Engineer: The target is a LysR substrate binding domain-containing protein from Myxococcota.

Target sequence: MVSVRLTDSFRFIVVGAPGYLDKHGTPEHPEDLLHHECLTFRSDTTGSLYAWELERGRRTWRVPVRGSLVVNDGLFCTAWAEQGLGLAYVMEPLVKEQLRTGSLRRVLEPYAADVPGFFLYSPSRAQSSAPLRLFVATIRELTAKPGAAKMKT

Starting binder: MRERRIRVEPGDEVGRFSAAPFLPPPGFPPDAVTVALQPEEPYREPLLDLFDLVAERHPDLEILVQPRRDRETGEFYLRIALPFKEN

Here is the predicted structure of the unmutated complex.
Amino acid sequence: MVSVRLTDSFRFIVVGAPGYLDKHGTPEHPEDLLHHECLTFRSDTTGSLYAWELERGRRTWRVPVRGSLVVNDGLFCTAWAEQGLGLAYVMEPLVKEQLRTGSLRRVLEPYAADVPGFFLYSPSRAQSSAPLRLFVATIRELTAKPGAAKMKT
Amino acid sequence: MRERRIRVEPGDEVGRFSAAPFLPPPGFPPDAVTVALQPEEPYREPLLDLFDLVAERHPDLEILVQPRRDRETGEFYLRIALPFKEN
């Protein structure tokens, strides 16, 4: 068995469309999320609503966010956030285009949760597999940090 | 609701995270690649969304995800099988 780094480190961030934020205000503390429309989903594995985890220094918050829309797919939450229907909690690399265009804006950035990355465990023989190499390479591309200097080379 | 592009097998099957060799599930080609990862609870569903994006980018790459609990430790893990789709 060997381990393969699947992703680099990344952040989970809270985002909202400018129109939503103009109308409802920008949250300044994790607990302010309790007064916002939060586009959340029900976990397929636990059946519970997905709580949003935020951190700063040694402090952590697990906010039991609420909203009128509950779905079972986080990608729908991103799309609805772009339409100004509420705030969403997302992997930052997955919204890099929306951040670049400004259709979504980061909020609570000092409280963004850092994730050190994920690892796959595989048999050594699997390392030569074309499907695995494609899977890993694609995930690394999708989770690459925004604004990487490699664009200049 | 948007349907997932990946296949997620339902259930609370009990398995062995550290089992070697990783064997393909029944009904998969015997040479299918099988790997595992242990996501913490808050990241489990977001990882499925990420895998859906991989499948969207590469429609020929079939991704089967099998949620499991380790028989001995009780720890949650995802077992992933990657049978390559033939054209």
């Amino acid at each position: 068995m060997v381990s393969v780094r699947l992703t680099d480190s990344f952040r989970f961030i809270v985002v909202g469309a400018p129109g939503y934020l103009d109308k409802h205000g920008t949250p300044e503390h994790p607990e302010d999320l309790l007064h916002h429309e939060c586009l959340t989903f029900r976990s397929d594995t636990t059946g519970s609503l997905y709580a949003w985890e935020l951190e700063r220094g040694r402090r952590t918050w697990r906010v039991p966010v609420r909203g009128s829309l509950v779905v079972n797919d986080g990608l729908f939450c991103t799309a609805w956030a772009e339409q100004g229907l509420g705030l969403a909690y997302v992997m930052e690399p997955l919204v890099k285009e929306q951040l670049r265009t400004g259709s979504l804006r980061r909020v609570l950035e000092p409280y963004a949760a850092d994730v050190p990355g994920f690892f796959l465990y595989s048999p050594s023989r699997a390392q030569s597999s074309a499907p695995l190499r494609l899977f890993v390479a694609t995930i690394r591309e999708l989770t690459a940090k925004p604004g990487a200097a490699k664009m200049k080379t | 609701m948007r349907e997932r592009r990946i296949r997620v097998e339902p259930g609370d099957e009990v398995g062995r995270f550290s089992a070697a060799p990783f064997l393909p599930p029944p009904g998969f080609p015997p040479d299918a690649v099988t790997v595992a990862l242990q996501p913490e609870e808050p990241y489990r569903e977001p990882l499925l969304d990420l895998f859906d994006l991989v499948a969207e980018r590469h429609p020929d790459l079939e991704i089967l995800v099998q949620p499991r609990r380790d028989r001995e430790t009780g720890e949650f893990y995802l077992r992933i099988a990657l049978p390559f789709k033939e054209n």

Analyst: Nothing here is measured; all structures and changes in binding are computed predictions.

Engineer: The first mutant swaps the binder's V to P at position 33 and Q to F at position 38. V33 rests on target S129 and L132, while Q38 only grazes target Y121. What happens?

Analyst: The pair is predicted to strengthen binding and becomes the best design so far. P33 lies against target S129 and P131, and F38 against target Y121. Aromatic packing and a stiffer loop may both help.

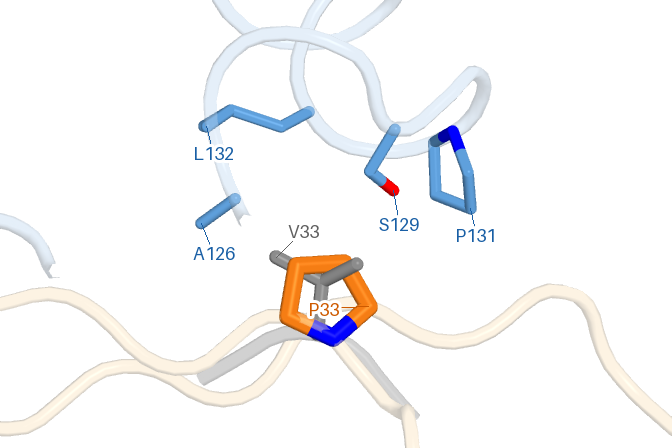
V to P at position 33, with the old side chain gray, the new one orange, and target A126, S129, P131 and L132 blue. These views use one predicted model apiece and draw its polar contacts as dashes; the text follows the consensus of the predictions, so the two can differ.

Engineer: On that background come V to R at position 35, E to I at position 41 and P to K at position 42. Strand residue V35 nestles among target L120, S122 and L132. In the helix, E41 brushes target T45 and T46, and P42 meets target E53 and Y50.

Analyst: Predicted binding weakens greatly. K42 forms a salt bridge with target E53, but R35 and I41 have no stable partners and the binder shifts. The largely hydrophobic site around position 35 probably suits a long, charged side chain poorly.

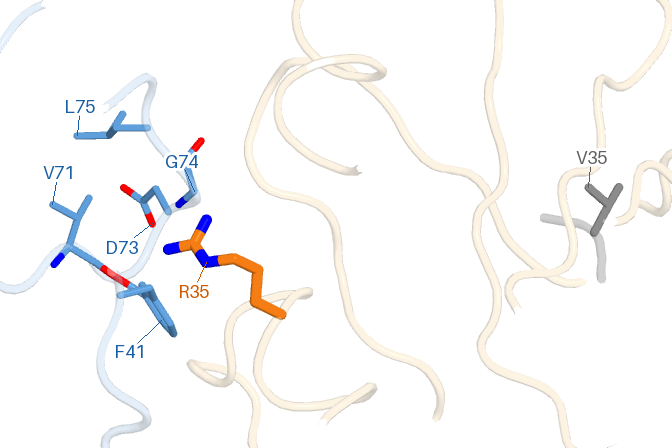
V to R at position 35, with the old binder overlaid on the new pose, near target F41, V71, D73 and L75.

Engineer: What about F to L at position 17, T to V at position 34 and E to P at position 40? F17 skims target M1, T34 skims target P123, and E40 has no lasting contact.

Analyst: These are predicted to strengthen binding, and all three carry forward. The new residues hardly touch the target, but binder R2 now meets target F41, and binder R5 gains a salt bridge with target D73 and contact with L75. Valine and proline may steady the strand and its adjoining loop.

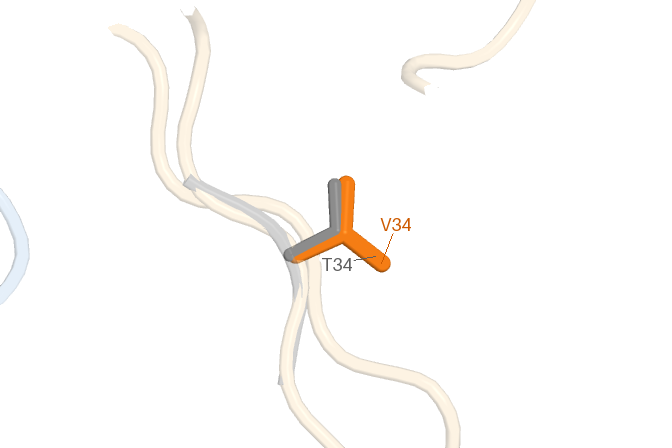
T to V at position 34, with no target residue close enough to draw.

Engineer: Next are V to T at position 35 and F to W at position 51. V35 contacts target L120, S122 and L132, and F51, in the helix, contacts target F135 and I139.

Analyst: The prediction is much weaker binding. The binder moves, T35 loses its hold, and W51 keeps only target F135. Added polarity at 35 or added bulk at 51 could spoil the fit.

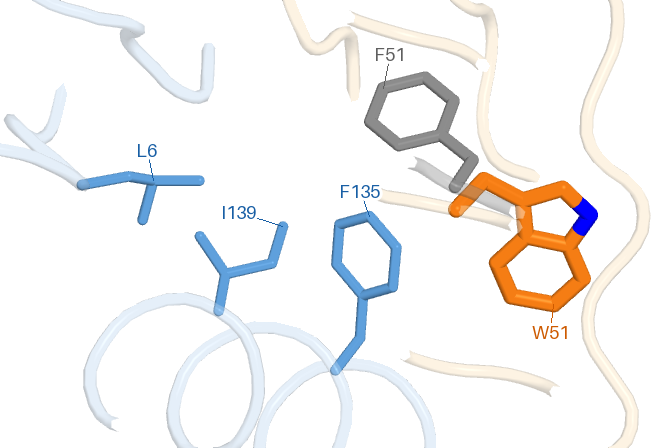
F to W at position 51, beside target L6, F135 and I139.

Engineer: And F to P at position 38 with V to E at position 54? F38 leans on target Y121, and helix residue V54 on target T138 and I139.

Analyst: Binding is expected to weaken sharply. No reliable pose emerges, so any explanation is tentative. Proline removes an aromatic contact, and glutamate brings charge to a mostly nonpolar surface.

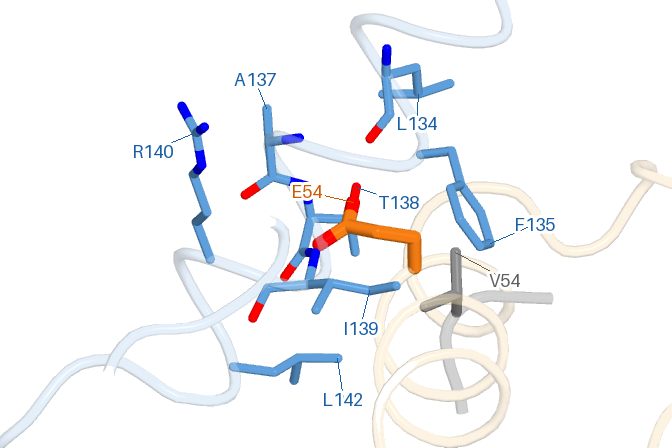
V to E at position 54, overlaid on the earlier pose, near target F135, T138, I139 and L142.

Engineer: How do P to V at position 40 and F to Q at position 51 fare? P40 grazes target F118, and F51 covers target F135 and I139.

Analyst: They are predicted to weaken binding severely, again without a dependable pose. A polar amide is probably a poor substitute for a ring against those hydrophobic residues, and the loop may also loosen.

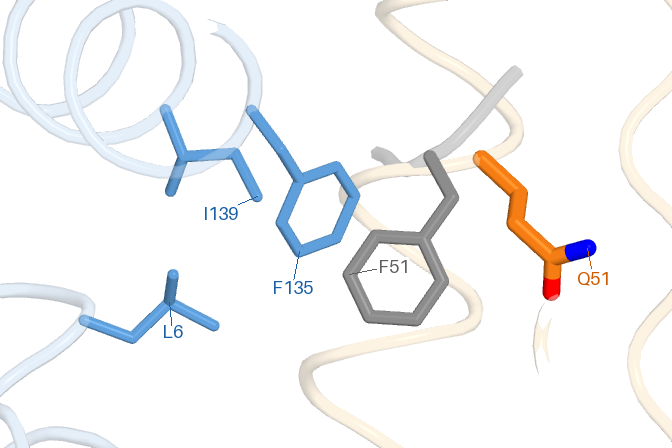
F to Q at position 51, overlaid on the earlier pose, with target L6, F135 and I139.

Engineer: Take F to V at position 51 and I to F at position 63, on a strand. Both old residues touch target F135, and F51 also reaches target I139.

Analyst: Modelled binding is far weaker. F63 still contacts target F135, but V51 scarcely does, and binder R5 loses target D73 and L75. A ring at 63 apparently cannot replace the one at 51.

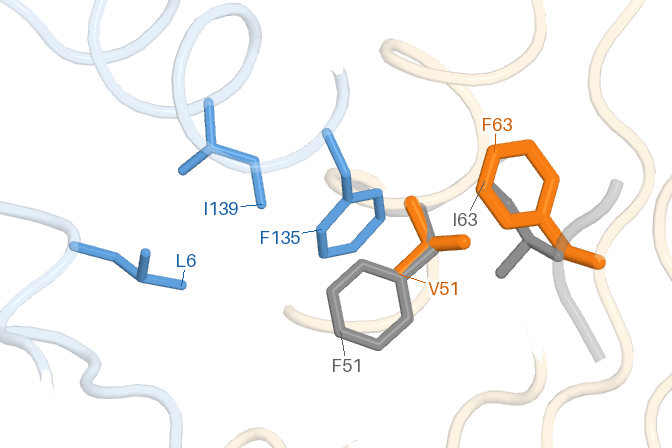
F to V at position 51 and I to F at position 63, with target L6, F135 and I139.

Engineer: What of L to Y at position 37 and F to G at position 84? Both lie in strands, L37 against target F118 and L120, and F84 against target A130, P131 and L134.

Analyst: A large weakening is predicted. The pose changes, Y37 only brushes target F119 and Y121, and G84 holds nothing steadily. Losing two hydrophobic contact sites together is the likely cause.

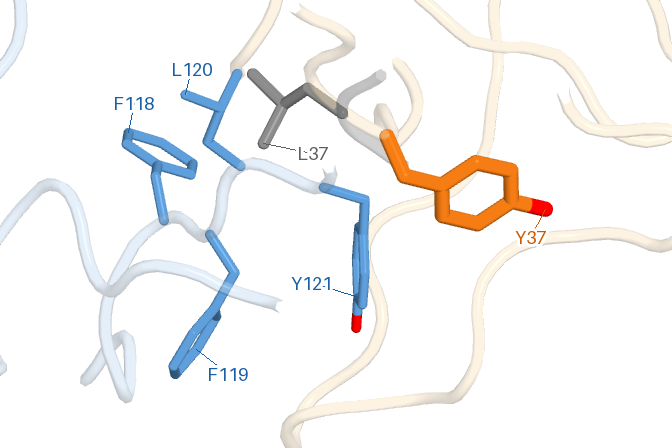
L to Y at position 37, with target F118, F119, L120 and Y121.

Engineer: Now R to N at position 2, P to L at position 33 and E to K at position 45. R2 touches target F41, D44 and N72, and P33 target S129, P131 and L132. E45 rests on target F41 and hydrogen-bonds to target S43 and the D44 backbone.

Analyst: This mutant is predicted to weaken binding. N2 grazes target L75, L33 meets target A126 and L132, and K45 moves to target N72. The lost hydrogen bonds may outweigh relief from repulsion by target D44, though the swaps are not separated.

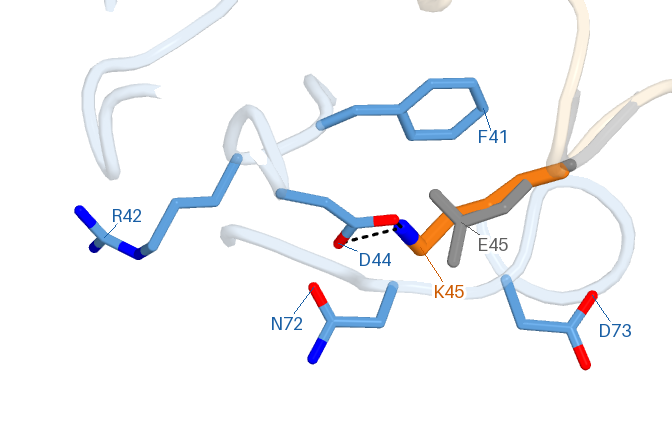
E to K at position 45, with the old binder overlaid on the new pose, near target F41, D44 and N72.

Engineer: Another combines L to K at position 37, L to I at position 61 and I to A at position 80. L37 contacts target F118 and L120, L61 contacts target P131 and F135, and I80 just reaches target L120.

Analyst: Computed binding weakens greatly. In a shifted pose, K37 skims target F119, I61 meets target L134, and A80 has no steady partner. Charge at a hydrophobic site is a plausible cause, as is looser packing among the binder's strands.

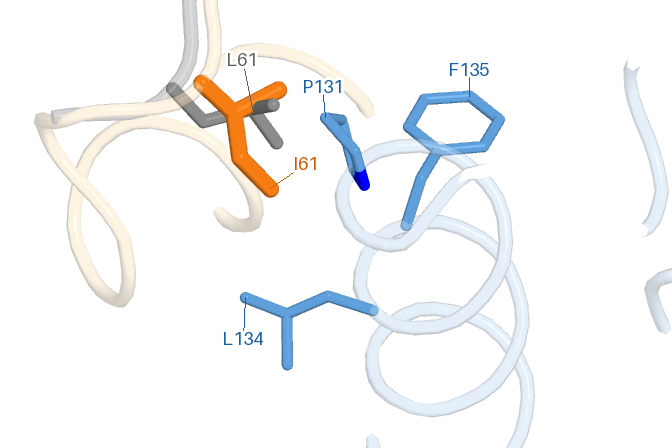
L to I at position 61, with target P131, L134 and F135.

Engineer: What follows from R to T at position 2 and E to Q at position 41? R2 lies along target F41, D44 and N72, and E41 has a salt bridge with target R62.

Analyst: Much weaker binding is predicted. T2 has only a glancing contact with target F76, and Q41 with target S43 and Y50. The bridge is gone, as is binder R5's to target D73, so lost charge pairing may contribute.

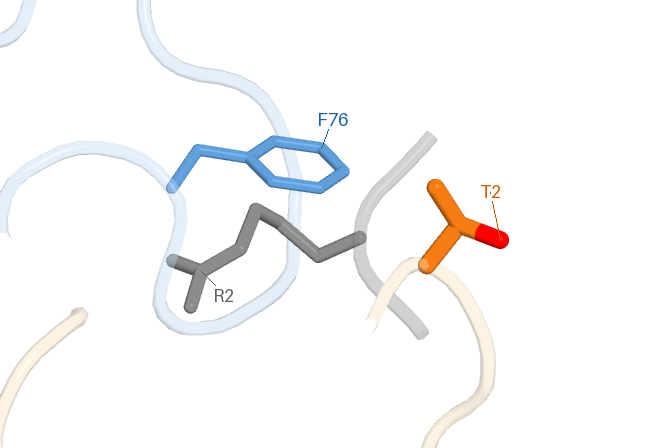
R to T at position 2, with the old binder overlaid on the new pose, beside target F76.

Engineer: Suppose the swaps are R to K at position 2 and E to T at position 45. R2 has those same partners, and E45 engages target F41, S43 and D44.

Analyst: They are expected to weaken binding. The binder repositions, K2 lands on target F76, and T45 lacks glutamate's hydrogen bonds. Threonine may be too short, and positive charge alone may not reproduce arginine's packing.

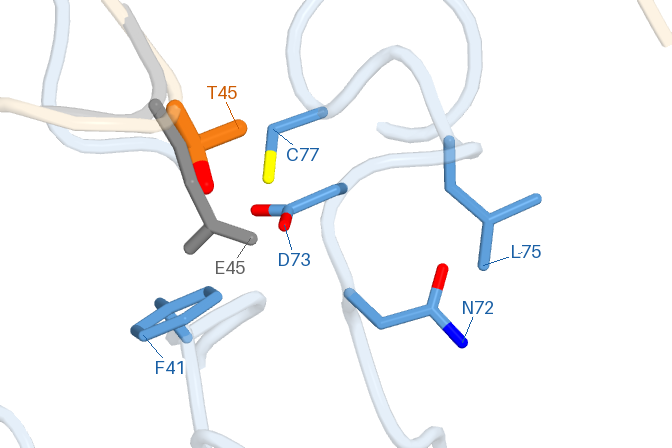
E to T at position 45, with the old binder overlaid on the new pose, near target F41, N72, L75 and C77.

Engineer: And M to W at position 1 with E to Q at position 41? Binder M1 lightly touches target N72, while E41 pairs with target R62.

Analyst: Binding weakens in the prediction. W1 still only brushes target N72, Q41 has no stable contact, and binder P42 loses target Y50 and E53. The start of the helix may be less well seated.

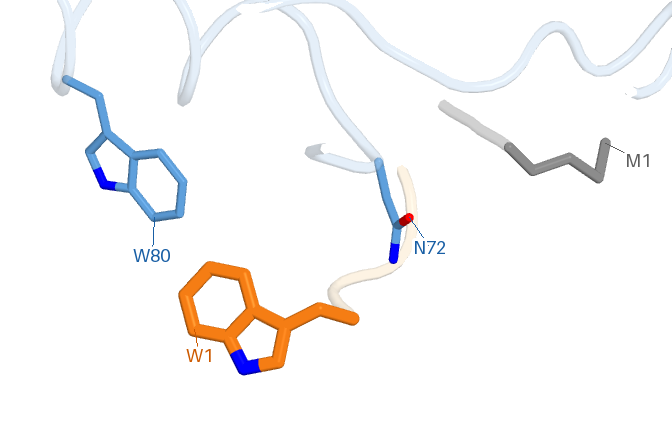
M to W at position 1, with the old binder overlaid on the new pose, near target N72 and W80.

Engineer: Consider F to Y at position 51 and F to H at position 84. F51 sits on target F135 and I139, and F84 on target A130, P131 and L134.

Analyst: These are predicted to weaken binding greatly. The binder shifts, Y51 retains only target F135, and H84 disengages. Both rings are more polar than phenylalanine, which probably suits this nonpolar helix face poorly.

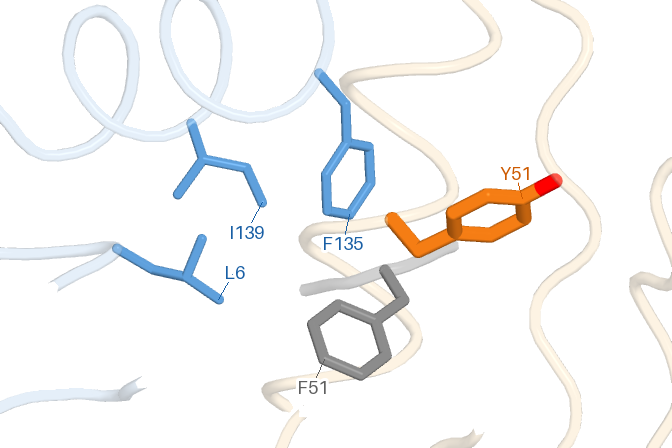
F to Y at position 51, with target L6, F135 and I139.

Engineer: How about F to I at position 22, P to R at position 33 and E to N at position 45? Loop residue F22 touches target M1 and P123, P33 touches target S129, P131 and L132, and E45 engages target F41, S43 and D44.

Analyst: Expected binding is far weaker. In an altered pose, I22 and R33 make only faint contacts, while N45 lies on target F41 and Y50 without the hydrogen bonds. Losses at all three sites may add up.

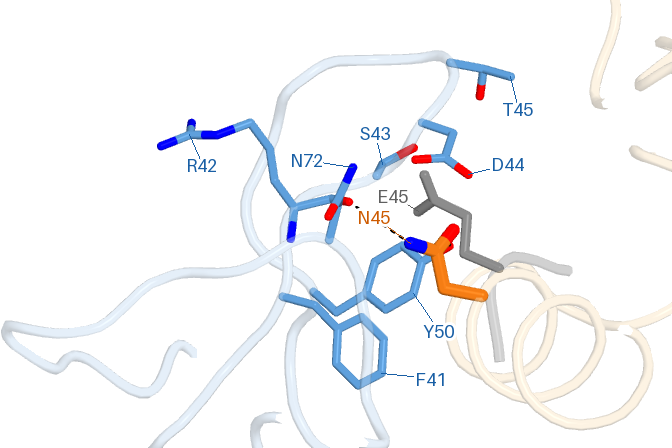
E to N at position 45, near target F41, S43, D44 and Y50.

Engineer: Then L to F at position 61 and F to L at position 84? L61 meets target P131 and F135, and F84 spans target A130, P131 and L134.

Analyst: The exchange is predicted to weaken binding. F61 adds target L134, but L84 keeps only target P131, and binder R2 and R5 lose contacts. Extra bulk at 61 seemingly fails to make up for less at 84.

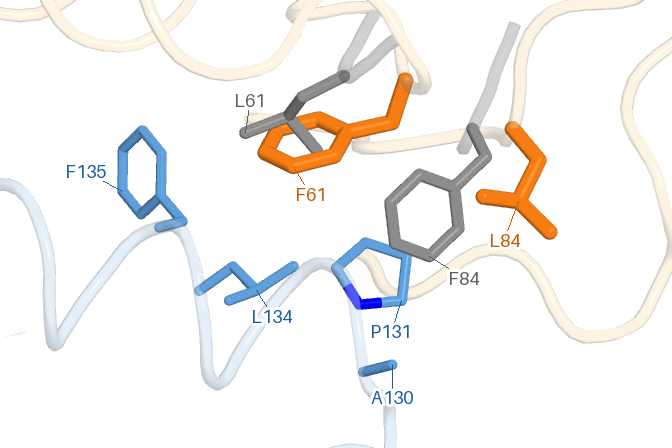
L to F at position 61 and F to L at position 84, with target A130, P131, L134 and F135.

Engineer: What about P to R at position 42 and P to A at position 83? P42 touches target E53 and has a backbone hydrogen bond to target Y50. Strand residue P83 has no steady contact.

Analyst: This pair is predicted to strengthen binding and is kept. R42 retains the hydrogen bond and adds a salt bridge with target E53, although it lies near the like-charged target R62, whose bridge to binder E41 is lost. A83 grazes target P131. The new bridge may help, or alanine may suit the strand better. Lysine made the same bridge in a mutant predicted to bind far more weakly, so that contact guarantees nothing.

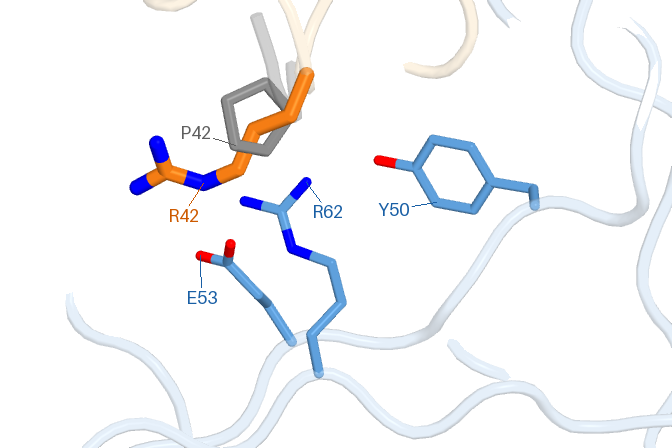
P to R at position 42, with target Y50, E53 and R62.

Engineer: Which design is best overall?

Analyst: That one, with far stronger predicted binding than the start. It carries the new residues L17, P33, V34, F38, P40, R42 and A83.

Final binder: MRERRIRVEPGDEVGRLSAAPFLPPPGFPPDAPVVALFPPERYREPLLDLFDLVAERHPDLEILVQPRRDRETGEFYLRIALAFKEN

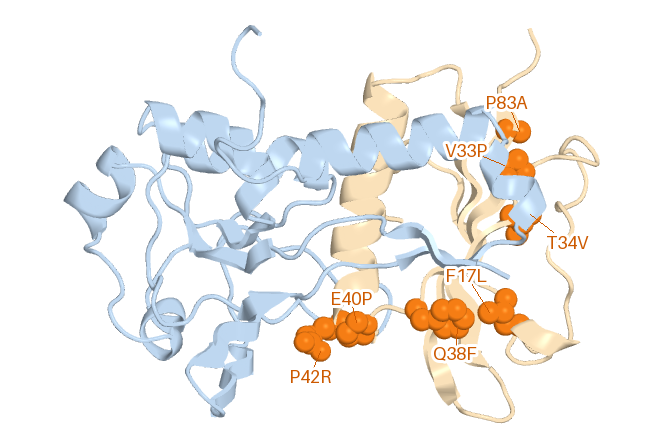
The final complex, with the target pale blue, the binder pale orange, and side chains that differ from the start as orange spheres.

Engineer: What does this target want from a binder?

Analyst: The predictions favor a closely fitted hydrophobic center, though every swap comes with others, so individual preferences are inferred. The binder's A36 backbone pairs with target Y121, flanked by nonpolar V35 and L37 on target L120 and aromatic F38 on target Y121. Binder P33, F51, V54, L61 and F84 cover the target helix from A130 to I139, with phenylalanine favored at 51 and 84.

At the polar edge, they favor arginine at binder positions 2, 5 and 42, facing target F41, D73 and E53 respectively, and glutamate at 45 for hydrogen bonds to target S43 and D44. They argue against charged or polar residues at binder positions 35, 37 and 54, against resizing the rings at 51 and 84 or making them polar, and against giving up binder R2 or E45.